On the Arabidopsis thaliana protein LURP-one-related 7, the nanobody studied here covers a patch of strands, loops and helix where greasy side chains lie among lysines and arginines.

Target sequence: MADSETPYHPDPEDLRRIPVDLFASKKLPGLSSGDLGFADSSEHLVFILRKSSSSLKSLLDSSGVPLFSISRLHNGVWELHKGDVEKRKDLVLTVKRTSKRFSKTESEVSFAGESSENLVIKGVPFQKSCTIYSQDSIVAQTSLMYKLRQIYVGRSKFRLTIFPGSIDHSLVVAMVAIFLQG

Starting nanobody: ELQLVESGGGLVQAGGSLTVSCAASGRTFMDYAMGWSRQAPGKERELVAGVTENQQTYYADTVKGRFTISRDNAKNTLYLQMNSLKPEDTAMYYCAADKFFGSSGYEYFDYWGQGTQVTVSG

Modelled complex:
């Protein structure tokens, strides 16, 4: 039975998944000083965000292997490429701010290649408010944790909830990291 | 390693203007999100304005249109221009910095200054 190449795709009920929470924190087991970690609900590190400068970041897996490089162009557009900053490969997506009204920000995500999956991000970066939309559906949303679990996540910066869907969690984390930087 | 020192506070009449400054010492000032928080007696600390390393700004509703945050990365200095000051703006004003993202008034910043007092009379 082939899982990925069958002509029949199972009913969505068979693939139903619950939302996944990731917790952003600067203090986690295995996290280097100066990095930002994204951990699961069991406090296991899932992704690492490493900032080289205001215009350059890396998203790493829990073992520190580079997944994406994130760079800001002079015109303010952000690019996400596979690989690390020294061996950037395929462009995966771009994020461009499309509206700013006082503290409210909107951005558009454009995937490389065919343009069937543009996303919209809305929120207030300084308040860690970020919601990613695919048309009318919510892909992911951040929320503040300090009232609920301040001591549990080491004064975590925020919680990221990723709703069931087809978008890779590492891409969602990268988009959030771009948007919240402003 | 990043050190922040506020200055420019003082006594000002209601309706007046004042600029407070924050001098940063240490490398990589340009790579930090910066903010001004304030704390009045008996009140919680409140983030009133912020600016990312990419010049994106934030203002609390209570100060929109009256306060302007700016940063001079060449001089490692953060500014808050406060206009149309009200007695309610009386507070200790703190400069703050965070490596990754800005922060609300009830979230942890990595670095803080000692504060500068602003007192609005009338």
């Amino acid at each position: 039975m082939a899982d990925s190449e069958t002509p029949y795709h199972p009913d969505p009920e068979d693939l139903r998944r619950i939302p996944v929470d990731l917790f952003a924190s600067k203090k986690l087991p295995g996290l280097s000083s100066g990095d930002l970690g994204f951990a699961d609900s069991s406090e296991h590190l899932v992704f690492i965000l490493r900032k080289s400068s205001s215009s350059l970041k890396s998203l790493l897996d829990s073992s520190g292997v580079p997944l994406f490089s994130i760079s800001r162009l002079h015109n303010g557009v952000w690019e996400l490429h596979k690989g690390d900053v020294e061996k950037r490969k395929d462009l995966v997506l771009t994020v461009k701010r499309t509206s700013k009204r006082f503290s409210k920000t909107e951005s558009e995500v454009s995937f490389a290649g065919e343009s069937s999956e543009n996303l919209v991000i809305k929120g207030v970066p300084f308040q860690k408010s970020c919601t990613i939309y695919s048309q009318d559906s919510i892909v992911a949303q951040t929320s503040l944790m300090y009232k609920l679990r301040q001591i549990y996540v080491g004064r975590s910066k925020f919680r990221l909830t990723i709703f069931p869907g087809s978008i890779d969690h590492s891409l969602v984390v990268a988009m959030v990291a771009i948007f919240l930087q402003g | 390693e990043l050190q922040l020192v506020e200055s420019g506070g003082g006594l000002v009449q209601a309706g007046g203007s004042l600029t407070v400054s924050c001098a940063a010492s240490g490398r990589t000032f340009m790579d930090y999100a910066m903010g001004w928080s304030r704390q009045a007696p008996g009140k919680e600390r409140e983030l009133v304005a912020g600016v990312t390393e990419n010049q994106q700004t934030y203002y609390a509703d209570t100060v929109k249109g009256r306060f302007t945050i700016s940063r001079d990365n060449a001089k490692n200095t953060l500014y808050l221009q406060m206009n149309s000051l009200k007695p309610e703006d009386t507070a200790m004003y703190y400069c703050a910095a965070d490596k990754f993202f800005g922060s609300s008034g009830y979230e942890y910043f990595d670095y803080w200054g000692q504060g500068t007092q602003v007192t609005v009379s009338g």

All structures and binding effects here are computed, not measured. Residues are numbered sequentially along each chain, without an antibody scheme. Each round alters the current lead, the best design so far, and its mutations carry forward only if it takes the lead.

## Round 1: Asn54

The binder's Asn54, in CDR2, rests against target Arg72. True or false: isoleucine in place of Asn54 makes a weaker binder?

True, predicted binding weakens. Isoleucine also reaches target Ser54 and Gly182, but the nanobody shifts, and its Asp31 and Thr52 lose contacts. The spot may be too cramped for this side chain.

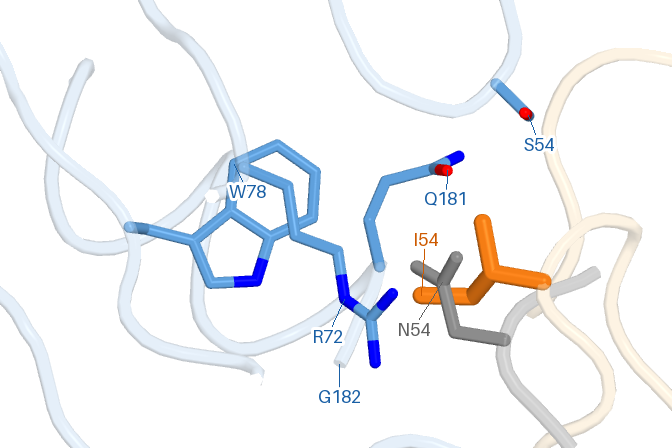
Isoleucine (orange) in place of Asn54 (gray), with target Ser54, Arg72 and Gly182 in blue. In every panel, a dashed line is a polar contact in that particular model; the text goes by what most predictions agree on, which may be fewer bonds.

## Round 2: Asn54

If you don't mind the question, does threonine in place of Asn54, beside the same arginine, reduce the binder's hold?

No, the modelled hold is about the same. Threonine keeps the contact with target Arg72 and hydrogen-bonds to the backbone of Gly182, while gains and losses elsewhere may cancel. Asparagine stays.

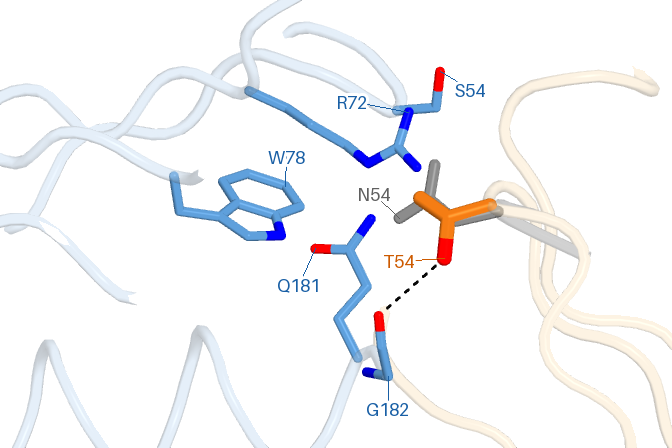
Threonine in place of Asn54, with target Arg72, Gln181 and Gly182.

## Round 3: Asn54

Glycine in place of Asn54 removes the side chain that meets target Arg72. Would you estimate that this improves, impairs or maintains binding?

It improves predicted binding greatly, and this design becomes the current lead. Glycine only grazes target Arg97, Lys100, Gln181 and Gly182, so added contacts do not explain the gain. Together, the substitutions here suggest that the loop benefits from less bulk or a freer backbone.

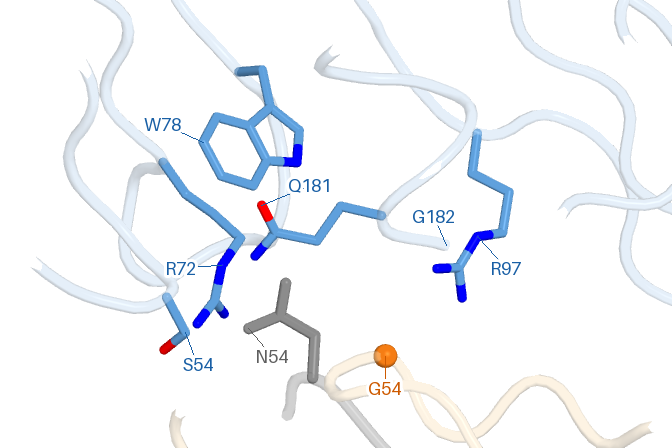
Glycine in place of Asn54, with target Arg72, Arg97 and Gln181.

## Round 4: Asp31

In CDR1, Asp31 touches target Ser53 and hydrogen-bonds to Lys51 and Ser54. Tighter or looser binding with serine in place of Asp31?

Probably looser, by the prediction, so aspartate stays. Serine bonds only to target Lys51, and the binder's Glu53 loses its salt bridge to that lysine. An acid may better suit this positively charged neighborhood.

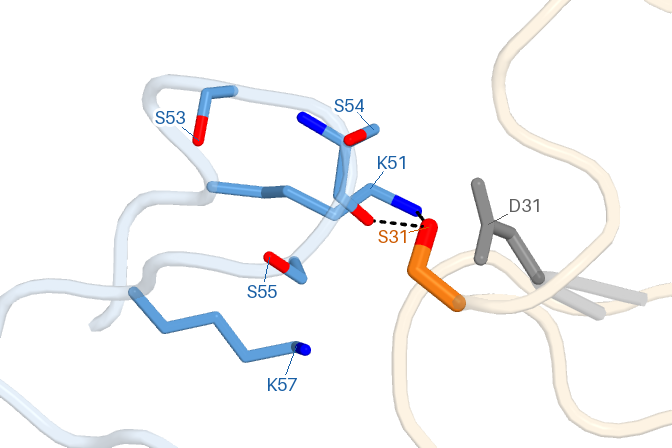
Serine in place of Asp31, with target Lys51, Ser53 and Ser54.

## Round 5: Asp110

Asp110, in CDR3, forms a salt bridge with target Lys26. True or false: glycine in place of Asp110 weakens binding?

True, predicted binding is far weaker, and the mutation is dropped. The nanobody can no longer be placed reliably on the target. Losing the charge pair, or loosening CDR3, could be responsible.

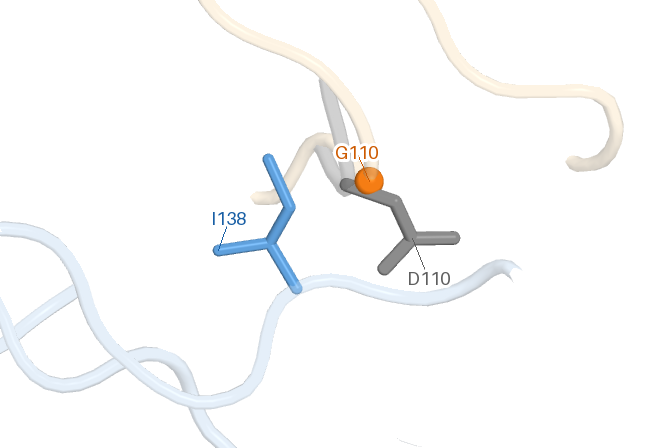
Glycine in place of Asp110, with the old binder laid onto the new pose and target Ile138 drawn.

## Round 6: Met30 and Phe100

The binder's Met30 brushes target Ser54, while its Phe100 lies against target Gly34, Asp35, Leu36, Leu49 and Lys51. May I ask whether glutamine in place of Met30, with tyrosine in place of Phe100, reduces the hold?

Yes, the computed hold drops sharply, and neither is kept. Glutamine stays peripheral. Tyrosine retains the ring's partners, adds target Lys26 and hydrogen-bonds to Gly34 and Gln181, but the binder's Lys99 stops leaning on target Lys51. The hydroxyl may fit awkwardly, though the two mutations cannot be separated.

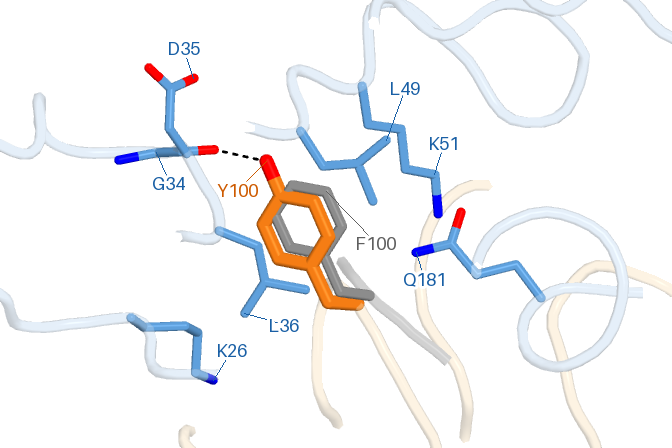
Tyrosine in place of Phe100, with target Gly34, Leu36, Leu49 and Lys51.

## Round 7: Gln56 and Phe100

Gln56, in CDR2, hydrogen-bonds to target Thr105 and touches Gly182; Phe100, in CDR3, covers target Leu36 and Leu49. Does serine in place of Gln56, with tryptophan in place of Phe100, improve, impair or maintain binding?

It is predicted to improve binding, and both join the current lead. Serine meets target Pro125 and bonds to Arg97 and the Gly182 backbone. Tryptophan keeps the leucines, extends to target Arg50 and Lys57, and bonds to the Gly34 backbone. The compact serine, the broader ring or both could be helping.

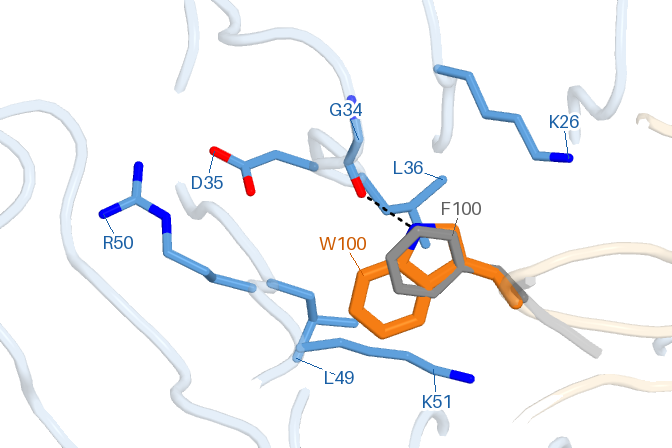
Tryptophan in place of Phe100, with target Gly34, Leu36, Leu49 and Arg50.

## Round 8: Ser103

The binder's Ser103, in CDR3, shares a backbone-to-backbone hydrogen bond with target Phe126. Tighter or looser with glycine in place of Ser103?

Neither, really, in the model, so serine stays. Glycine loses the bond and only skims target Phe126 and Lys128. New contacts from the binder's Asp31, Thr52 and Glu53 may compensate.

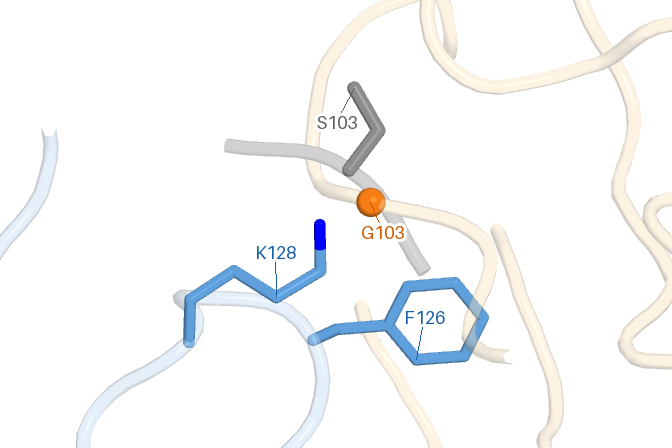
Glycine in place of Ser103, with target Phe126 and Lys128.

## Round 9: Met30 and Thr52

The binder's Met30 now has no steady partner, and its Thr52 sits against target Pro125 and Phe126. True or false: leucine in place of Met30, with glutamine in place of Thr52, makes a weaker binder?

True, it is predicted to be weaker, and the pair is set aside. Leucine hardly reaches target Ser54. Glutamine adds target Leu180, Gln181 and Gly182, but the binder's Leu47, Gly54 and Ser56 lose contacts. The longer side chain may crowd its neighbors, though leucine could also contribute.

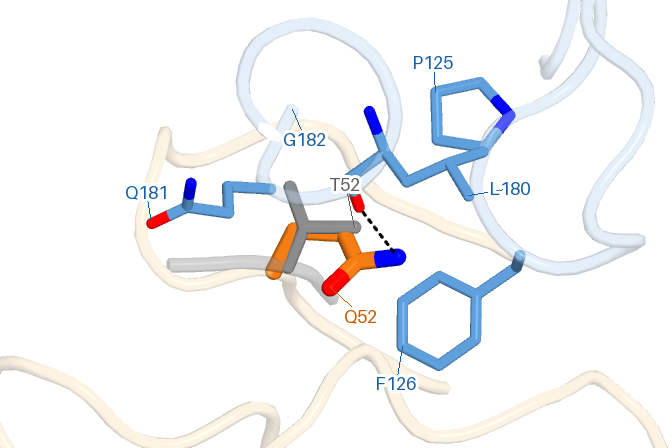
Glutamine in place of Thr52, with target Pro125, Phe126 and Leu180.

## Round 10: Met30 and Trp100

The binder's Met30 remains unengaged, while its Trp100 spreads across the target's leucine patch. Might I ask whether aspartate in place of Met30, with histidine in place of Trp100, reduces the hold?

Yes, the expected hold is reduced, and the current lead stands. Aspartate's backbone bonds to target Arg72. Histidine keeps target Gly34, Leu36 and Leu49 but gives up Asp35, Arg50, Lys51 and Lys57. A smaller, more polar ring plausibly covers this surface less well, although its effect is not isolated.

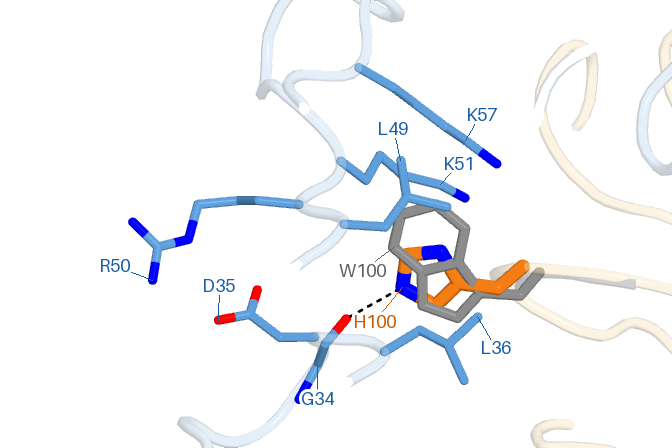
Histidine in place of Trp100, with target Gly34, Leu36 and Leu49.

## Round 11: Met30 and Glu107

Met30, in CDR1, still lacks a partner; Glu107, in CDR3, forms a salt bridge with target Lys128. What is your estimate for phenylalanine in place of Met30 with aspartate in place of Glu107: improved, impaired or maintained binding?

Improved, as computed, and both enter the current lead. Phenylalanine settles against target Ser55, aspartate preserves the bridge, and the binder's Asp31 gains a salt bridge to target Lys51. A better-seated CDR1 or a shorter, less mobile acid could explain it.

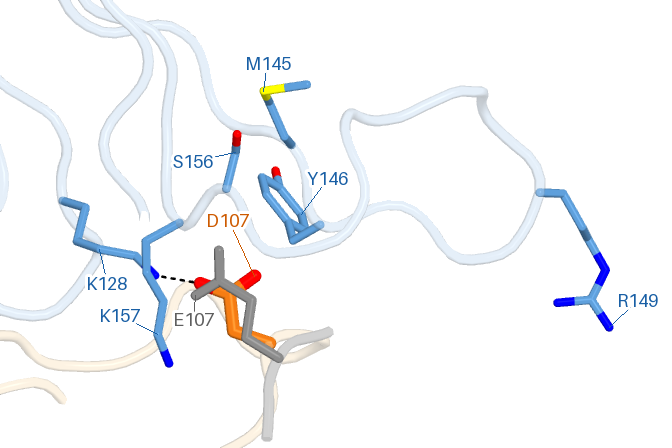
Aspartate in place of Glu107, with target Lys128 and Tyr146.

## Round 12: Ser56

The binder's Ser56 touches target Pro125 and bonds to Arg97 and Gly182. Tighter or looser after tyrosine in place of Ser56?

Far looser in the prediction, so serine remains. Tyrosine reaches more of the target, including Lys100, Thr105, Ser107 and Phe179, yet the binder's Phe30 loses its contact and Asp31 its salt bridge. The ring may wedge in at CDR2 and unseat CDR1.

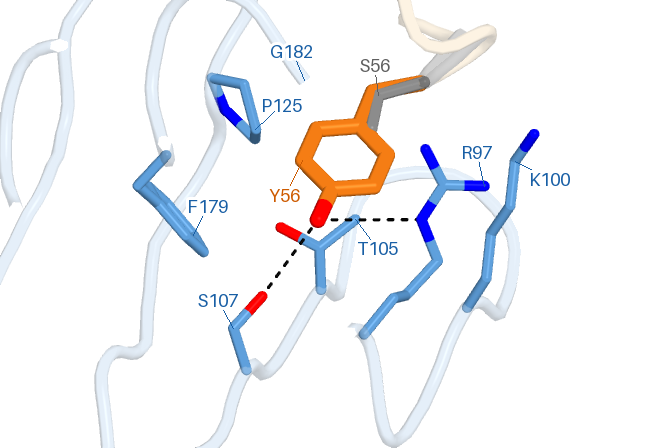
Tyrosine in place of Ser56, with target Arg97, Thr105, Pro125 and Phe179.

## Round 13: Gly35 and Val51

The binder's Gly35 and Val51 make only glancing contact with target Phe126. True or false: tyrosine in place of Gly35, with tyrosine in place of Val51, weakens binding?

True, modelled binding is much weaker, and neither is kept. Tyr35 presses against target Phe126, Tyr51 finds no lasting partner, and the nanobody moves, costing its Phe30 and Asp31 contacts. One or both rings may be too bulky for the bases of these loops.

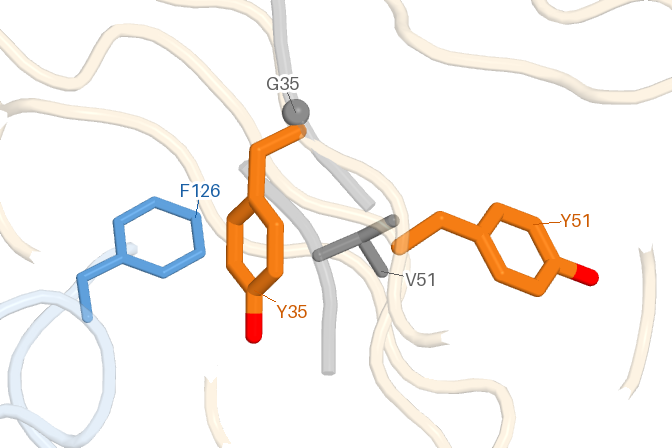
Tyrosines in place of Gly35 and Val51, with target Phe126.

## Round 14: Trp100 and Asp107

The binder's Trp100 covers target Leu36, Leu49, Arg50 and Lys51, and its Asp107 pairs with target Lys128. If I may ask, does glutamate in place of Trp100, with glutamate in place of Asp107, reduce the hold?

Yes, the predicted hold falls steeply, and both are dropped. Glu100 turns toward target Lys26 and Ser156, while Glu107 loses the bridge and just grazes target Tyr146. Uncovering the leucines and breaking that bridge may both matter.

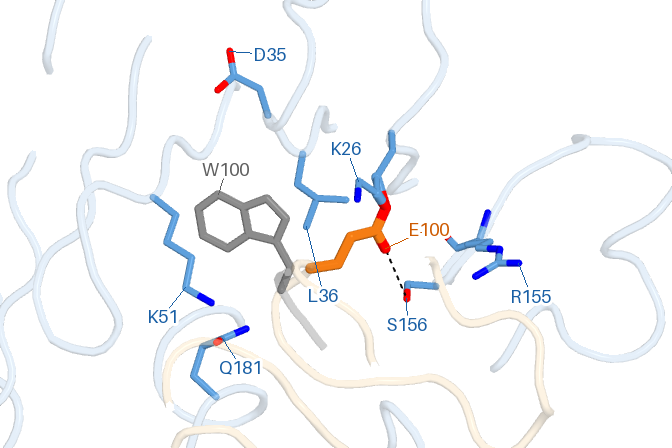
Glutamate in place of Trp100, with target Lys26, Leu36 and Ser156.

## What the target wants

The best design comes from round 11 and is predicted to bind far better than the start, with a confidently modelled interface. It carries Phe30, Gly54, Ser56, Trp100 and Asp107.

Its sequence: ELQLVESGGGLVQAGGSLTVSCAASGRTFFDYAMGWSRQAPGKERELVAGVTEGQSTYYADTVKGRFTISRDNAKNTLYLQMNSLKPEDTAMYYCAADKWFGSSGYDYFDYWGQGTQVTVSG

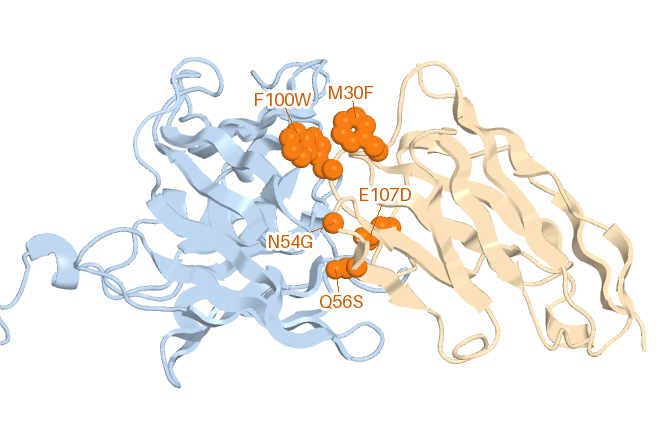
The final complex, with the target pale blue, the binder pale orange and side chains that differ from the start as orange spheres.

The predictions favor an aromatic center in CDR3: Trp100 over target Leu36 and Leu49, and the unvaried Phe101 against target Leu36, Phe158, Ala177 and Leu180. Around it, they favor acids facing the target's lysines, with Asp110 at Lys26, Asp107 at Lys128 and probably Asp31 at Lys51. In CDR2 they favor small residues, most clearly Gly54, alongside Ser56 and Thr52. Support for the gains with Phe30, Ser56, Trp100 and Asp107 comes only from paired mutations.

They disfavor removing Asp110 or adding bulk at binder positions 54 and 56. Paired mutations also caution against larger residues at 35, 51 and 52, and against tyrosine, histidine or glutamate at 100. A side chain that touches more of this target can still lower predicted binding, so check what its neighbors lose.